Researcher: The target is a PqqD family protein from Rothia kristinae: MSTEHASEEVPLPPFRVSPRTAWVDSRAQAQLCYVARPPEVGPQTLTGPGRALWLSWADGEPFDAGVRRLAREYGAPVQTVAADAEALARQLLDLGLLEPLGEPEMPGRD

The starting nanobody, numbered sequentially along its chain, is: QLQLVESGGGLVQAGGSMRLSCAASGTILFSLMGWHRQAPGKQRELVARIFGDDIYYDDSVKGRFTISRDNTKNTVYLQMNSLKVEDTAVYYCAAFSLFSVYPSLNDFQYWGQGTQVTVSS

A model of the two together, with the target as the first chain:
Amino acid sequence: MSTEHASEEVPLPPFRVSPRTAWVDSRAQAQLCYVARPPEVGPQTLTGPGRALWLSWADGEPFDAGVRRLAREYGAPVQTVAADAEALARQLLDLGLLEPLGEPEMPGRD
Amino acid sequence: QLQLVESGGGLVQAGGSMRLSCAASGTILFSLMGWHRQAPGKQRELVARIFGDDIYYDDSVKGRFTISRDNTKNTVYLQMNSLKVEDTAVYYCAAFSLFSVYPSLNDFQYWGQGTQVTVSS
Repeated sequence: MSTEHASEEVPLPPFRVSPRTAWVDSRAQAQLCYVARPPEVGPQTLTGPGRALWLSWADGEPFDAGVRRLAREYGAPVQTVAADAEALARQLLDLGLLEPLGEPEMPGRD
Repeated sequence: QLQLVESGGGLVQAGGSMRLSCAASGTILFSLMGWHRQAPGKQRELVARIFGDDIYYDDSVKGRFTISRDNTKNTVYLQMNSLKVEDTAVYYCAAFSLFSVYPSLNDFQYWGQGTQVTVSS
């Protein structure tokens, strides 16, 4: 019997592009970025703002910096872009295309 | 969750014009927006799609239909001119966020409930 709880806000962890992720940025006319993590995750497509964020994170740009730059480029509220960027990051983390930066070691129980 | 509500459908004579509206419950600035239609007994088909300046039309409607958007009102429009009996269908507004990964650009995430367009001869 499952019970639905009011969820706590879960902070977005610090993250990086997984070293297991294979990706290419097509500079052809469509400007698509293809990302995959074989064999579990086949090729996925990113374009527009999603592609821009992927490239930003792959280059190591801080999350907030990328969000502010996109907000300025599109003339959009920073908070709206931040919410959308967070949703994308969570999707990519769930797929394992991004990974959390080193998890803390469990403390010794001794 | 983006909610989409279509309006503007109804009865029109062949050769006439009609404008459909799709009001979104939130920003559509980062969404690929589309109009689909489904005629009785037929599969749903993409009619038009818009993101920024990137616009697509099905060959059956090119030159007659125009998709547009107003980002400040979070509304997408479909202007339909030179209507034909074959355009009779339920028209659906659809959206896809470009802050996502996806296997295909045609896999729309959010759908309205549709508005009936009937073109009489």

Modeller: All structures and binding outcomes here are computational estimates, not measurements.

Researcher: In the binder's CDR3, L98 rests on target P49 and Y102 on target T45, with backbone hydrogen bonds to G50 and T45 respectively. Does binding get worse or better with L98Y/Y102W?

Modeller: Worse, by prediction, so the starting design remains the reference, the basis for each variant until one improves on it. No reliable binding arrangement emerges. Either larger ring may disturb those backbone bonds.

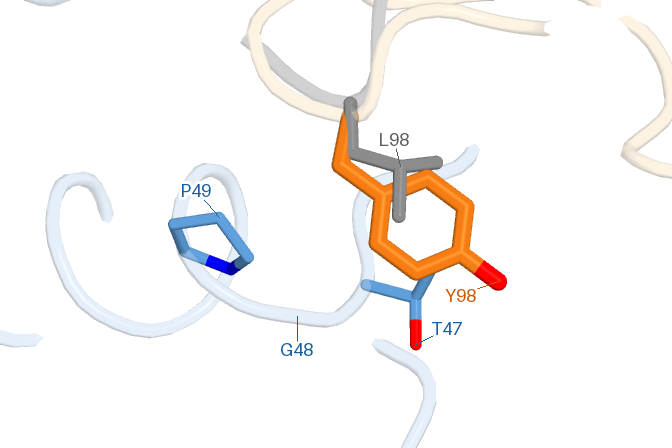
Binder change L98Y beside target T47, G48 and P49, with the old side chain gray, the new one orange and target residues blue. These views use one predicted model apiece and draw its polar contacts as dashes; the description keeps to bonds found in a majority of the models.

Researcher: Binder F99, also in CDR3, nestles among target P49, L53, L70 and D84. Evaluate L98Y/F99W: better binder, worse binder, or equivalent?

Modeller: A far worse binder is predicted, with no trustworthy placement. Tryptophan may overfill this patch between helices, though L98Y could also contribute.

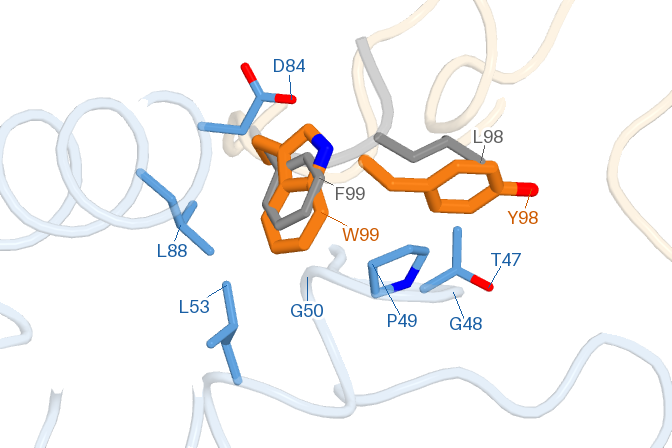
Binder changes L98Y/F99W with target P49, L53, D84 and L88.

Researcher: Binder G52 in CDR2 has no steady contact, and P103 in CDR3 grazes target Q44 and T45. Is G52R/P103R beneficial, detrimental, or neutral?

Modeller: Beneficial in the predictions, and it becomes the reference. R52 lies against target Y74 and hydrogen-bonds to it, while R103 only skims P43 and Q44. Binder Y102 gains target L46 and T47, and V101 loses L92. Arginine's reach at 52 plausibly helps, but neither change is isolated.

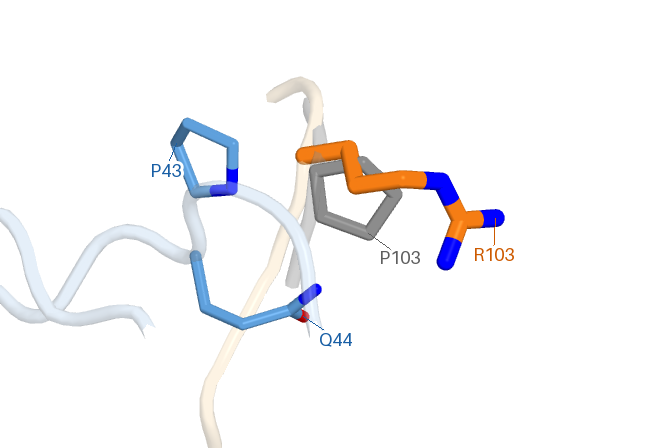
Binder change P103R beside target P43 and Q44.

Researcher: Binder F99 now also reaches target V81 and A85, while Y102 covers T45 through T47. Would dropping F99R/Y102M mean missing a better binder?

Modeller: No, drop it; predicted binding declines sharply, and the complex is uncertain. Putting a charge among mostly nonpolar side chains is probably costly, even with target D84 nearby.

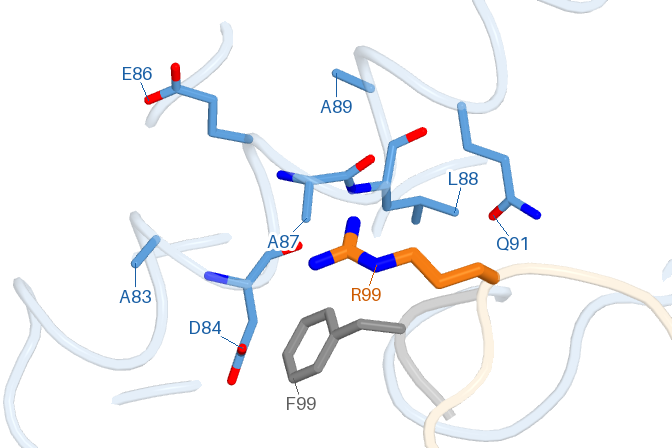
Binder change F99R, laid onto the earlier design's pose, with target D84, L88 and Q91.

Researcher: Binder V101 in CDR3 touches target Q44, L46 and Q91, its backbone hydrogen-bonding to Q91. Changing it alongside F99, does F99Y/V101I bind worse or better?

Modeller: Far worse, as modelled, with no dependable pose. The additions are only a hydroxyl and one carbon, suggesting that at least one site is very selective.

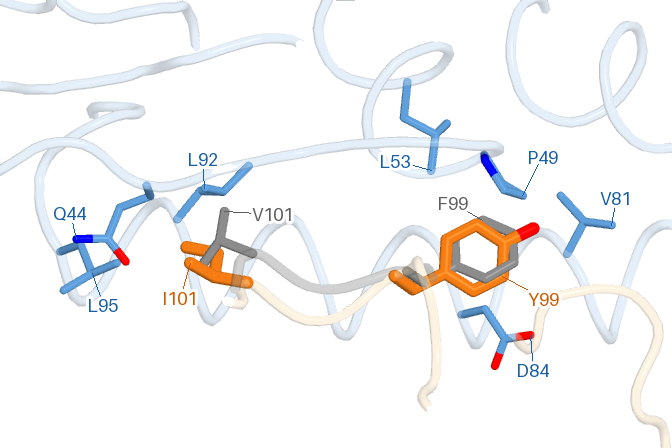
Binder changes F99Y/V101I with target Q44, P49, L53, D84 and L92.

Researcher: Next to F99 and its helical patch, binder S100 brushes target T45, L46, L88 and Q91. Evaluate F99I/S100K: better, worse, or equivalent?

Modeller: A worse binder is expected. I99 keeps target P49, L53 and D84 but loses L70, V81 and A85. K100 remains peripheral, CDR1 contacts shift, and binder Y102 loses some packing. Isoleucine probably fills less of the patch than phenylalanine.

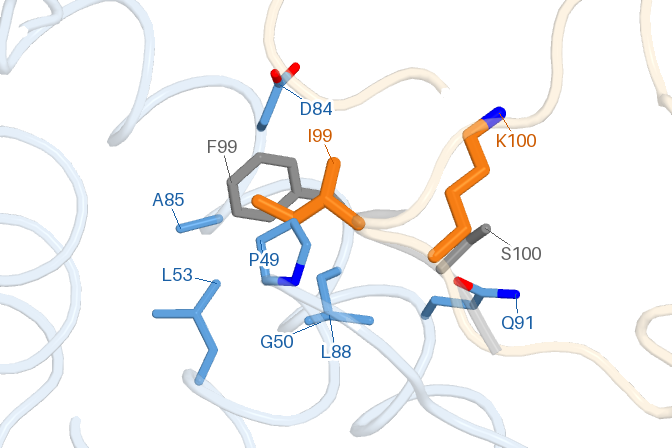
Binder changes F99I/S100K with target P49, L53, D84 and Q91.

Researcher: Binder L98 still meets target P49, and Y102 covers T45 through T47. Choose a label for L98P/Y102V: beneficial, detrimental, or neutral.

Modeller: Strongly detrimental, by prediction. Both backbone bonds survive and P98 still touches target P49, but V102 loses tyrosine's packing, and F99 loses target L70 and A85. Proline and branched valine may distort the loop, outweighing new contacts with target T47 and Q31.

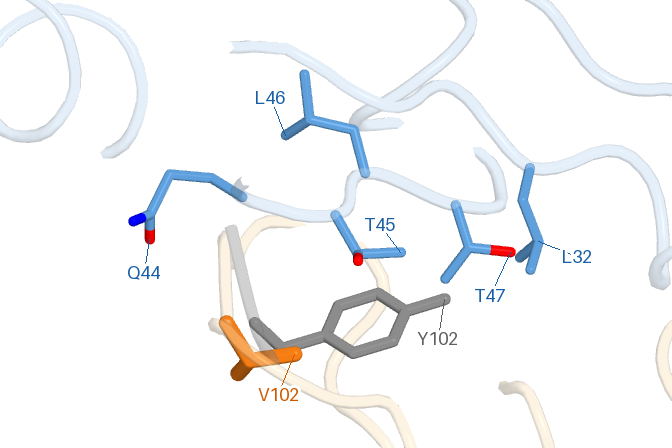
Binder change Y102V with target L32 and Q44 through T47.

Researcher: Binder L29 in CDR1 skims target Y74 and A76, and S100 lightly meets L88, Q91 and the T45 strand. Would I miss a better binder by dropping L29K/S100E?

Modeller: No; computed binding falls steeply, without a settled pose. Such light contacts don't explain this, though either new charge may be costly beside the interface.

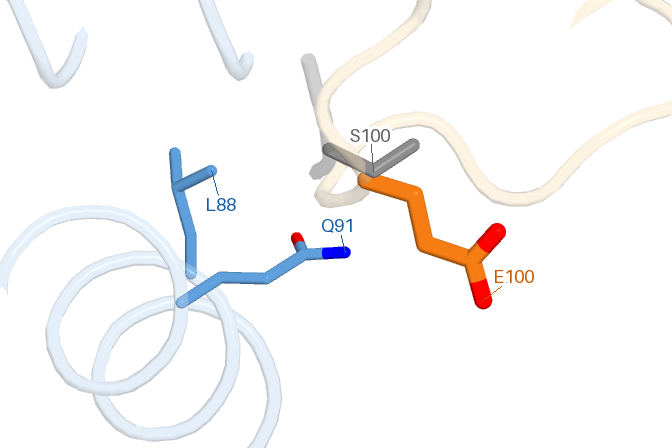
Binder change S100E beside target L88 and Q91.

Researcher: Binder Y102 lies along target T45 through T47, while N106 in CDR3 has no steady partner. Does Y102R/N106D make binding worse or better?

Modeller: Better, the predictions say, making it the reference. R102 loses the ring's packing but keeps the backbone pairing and adds another hydrogen bond with target T45. D106 makes no steady contact. Binder V101 regains target L92, L105 gains target L32, and F30 loses target P49. Closer bonding along the strand may help, though D106 could act indirectly.

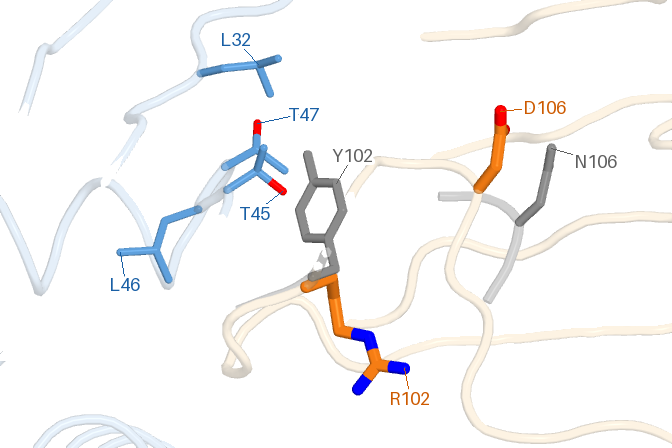
Binder changes Y102R/N106D with target L32, T45, L46 and T47.

Researcher: Binder F51 in CDR2 leans on target P49 and Y74; V101 sits among Q44, L46, Q91 and L92. Is F51G/V101Y better, worse, or equivalent?

Modeller: Far worse, as computed. G51 loses contact. Y101 touches target Q44, Q91 and L95 but loses L46, L92 and the backbone bond. Binder R52 and R102 lose polar contacts too. Removing one ring and wedging in another likely unseats the binder.

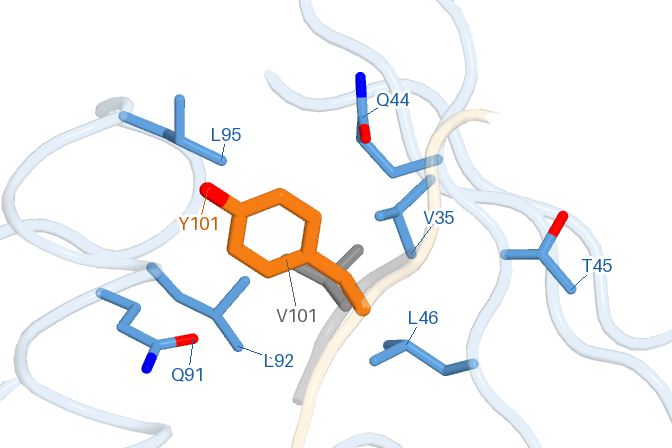
Binder change V101Y with target Q44, L46, Q91, L92 and L95.

Researcher: In the reference, binder R52 contacts target Y74 and forms a salt bridge with E73; R103 grazes Q44 and T45. Is R52V/R103Q beneficial, detrimental, or neutral?

Modeller: Predicted to be highly detrimental. V52 has no steady contact, Q103 stays marginal, and binder R102 loses its extra bond to target T45. Valine's lack of reach and charge is the likeliest cause.

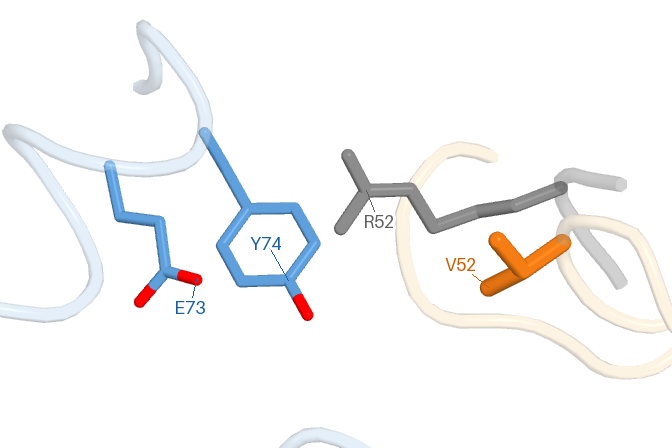
Binder change R52V beside target E73 and Y74.

Researcher: Binder F99 fills the patch around target L53, and R102 bonds twice with T45. I'm tempted to drop F99G/R102K. Would I miss an improvement?

Modeller: No, drop it; modelled binding is far weaker, with no convincing arrangement. Lysine preserves the charge, so losing the ring probably matters more.

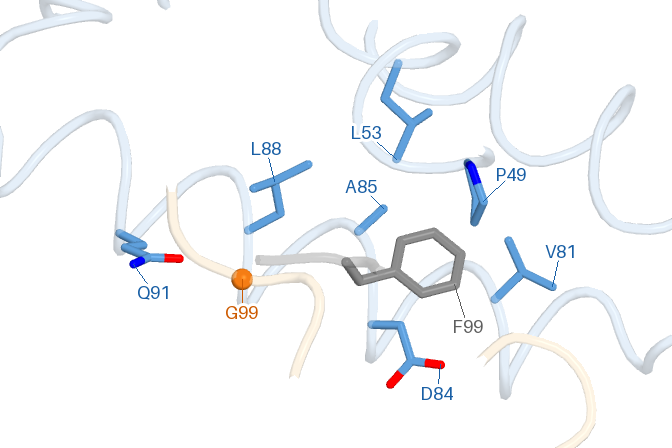
Binder change F99G, laid onto the earlier design's pose, with target P49, L53, V81 and D84.

Researcher: With binder R52 engaging target E73 and Y74, and F99 in that same patch, does R52W/F99H bind worse or better?

Modeller: Much worse, by prediction, and its placement is unclear. Tryptophan cannot form the salt bridge, and histidine is smaller and more polar than phenylalanine. Either could hurt.

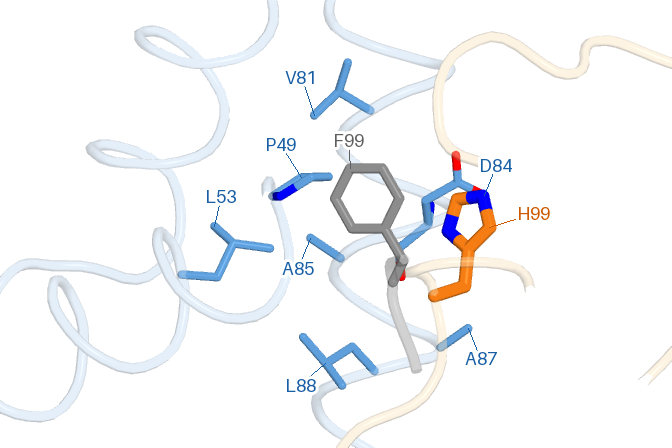
Binder change F99H, overlaid on the earlier design's pose, with target P49, L53, V81 and D84.

Researcher: Evaluate R52G/S100F, which replaces that salt-bridging arginine and the serine grazing target Q91: better, worse, or equivalent?

Modeller: A far worse binder is predicted. F100 settles against target Q91 and binder F30 regains P49, but G52 has no steady partner, and contacts with target L92 and L32 disappear. The added packing apparently cannot replace arginine's interactions.

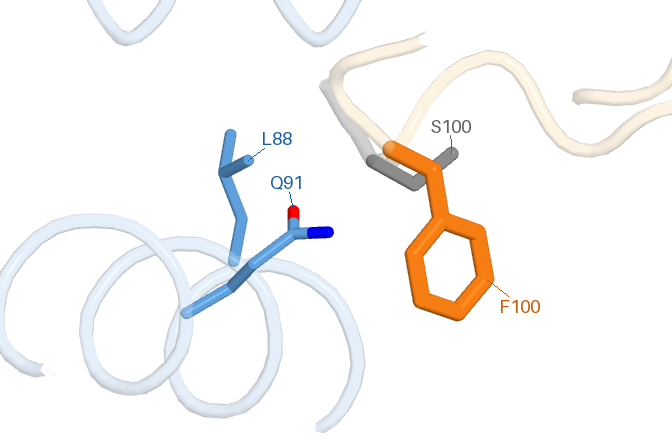
Binder change S100F beside target L88 and Q91.

Researcher: Binder S31 and L32 in CDR1 make no consistent target contact. Choose a label for S31Y/L32M: beneficial, detrimental, or neutral.

Modeller: Beneficial, as modelled, and both changes join the reference. Y31 still has no steady partner, M32 brushes target T47, and binder L98 gains packing against T47. These contacts explain little; the changes may help position the neighbouring loop.

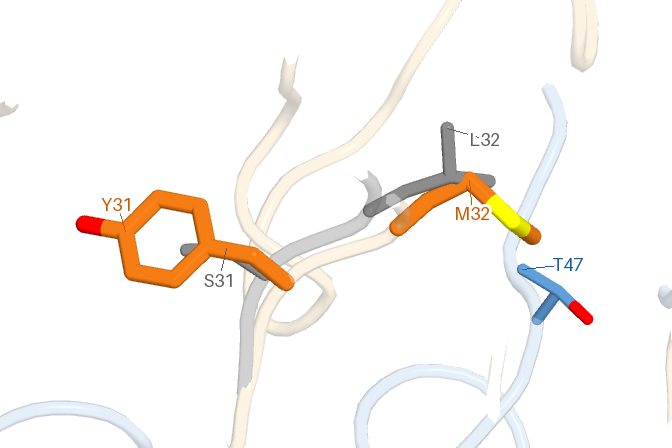
Binder changes S31Y/L32M with target T47.

Researcher: Binder L98 now covers target T47 and P49, and V101 retains Q44, L46, Q91 and L92. Would dropping L98N/V101T cost me a better binder?

Modeller: No; expected binding drops greatly, and no reliable complex emerges. Sizes stay similar while polarity rises, suggesting that one or both sites need a nonpolar surface.

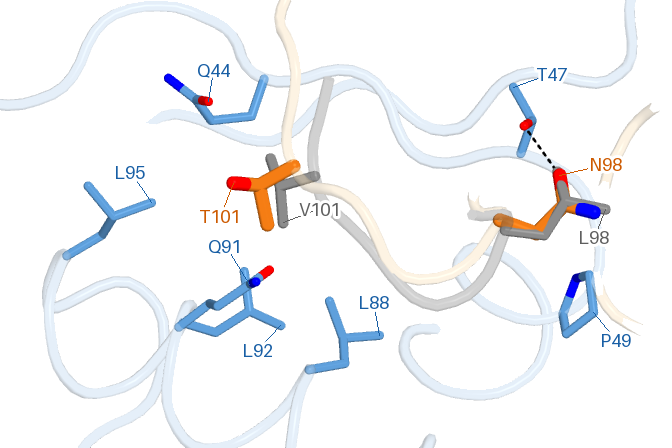
Binder changes L98N/V101T with target Q44, T47, P49, Q91 and L92.

Researcher: Binder S104 in CDR3 only skims target T45. Changing it along with the closely packed V101, does V101E/S104K bind worse or better?

Modeller: Far worse in the predictions, with its position unresolved. Glutamate beside target L46 and L92 would probably shed water without finding a compensating charge.

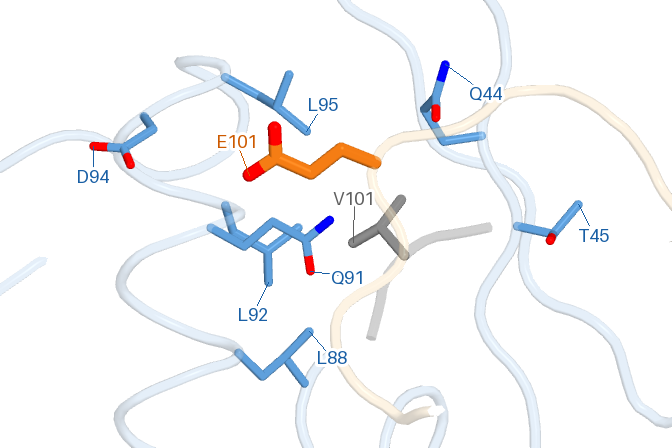
Binder change V101E, laid onto the earlier design's pose, with target Q44, Q91, L92 and L95.

Researcher: Binder F30 in CDR1 touches target P49, Y74, A76 and V81, while L98 meets T47 and P49. Is F30E/L98Y better, worse, or equivalent?

Modeller: Far worse, as computed, with no credible pose. Glutamate likely suits this nonpolar surface poorly, although L98Y, never tried alone, also appears in two earlier setbacks.

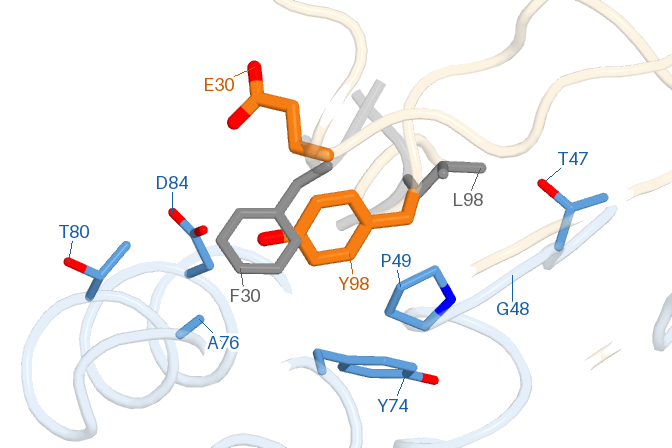
Binder changes F30E/L98Y with target T47, P49, Y74 and A76.

Researcher: Which design comes out best overall?

Modeller: The one carrying S31Y/L32M/G52R/Y102R/P103R/N106D, predicted to bind far better than the start, with a confidently modelled interface: QLQLVESGGGLVQAGGSMRLSCAASGTILFYMMGWHRQAPGKQRELVARIFRDDIYYDDSVKGRFTISRDNTKNTVYLQMNSLKVEDTAVYYCAAFSLFSVRRSLDDFQYWGQGTQVTVSS

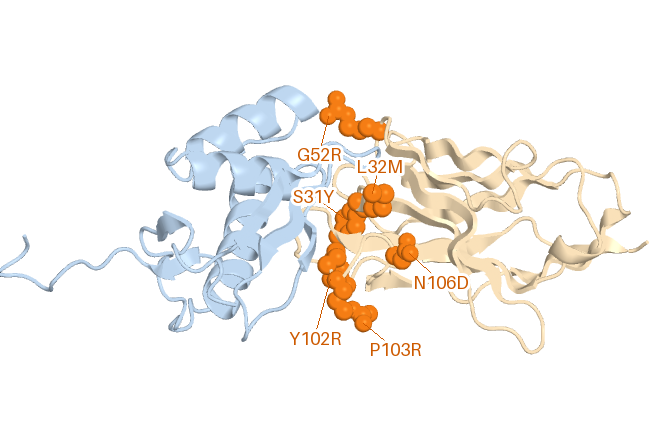
The whole final complex, with the target pale blue, the binder pale orange and side chains that differ from the start as orange spheres.

Researcher: What does this target want from a binder?

Modeller: The changes come in pairs, so individual preferences are inferences. The predictions favor a closely fitted nonpolar core: binder F99 among target P49, L53, L70 and V81; L98 against T47 and P49; compact V101 beside L46 and L92; and the rings of F30 and F51 against P49 and Y74.

Around that core, they favor the long, positive binder R52 reaching target E73 and Y74, plus backbone hydrogen bonds from binder 98, 101 and 102 to target G50, Q91 and T45 respectively. Position 102 accommodates arginine and needs no ring. Binder Y31, M32, R103 and D106 accompany gains without clear contact roles.

They argue against replacing binder F99 even conservatively, adding bulk or polarity at 98 or 101, removing the rings at 30 or 51, or giving up R52.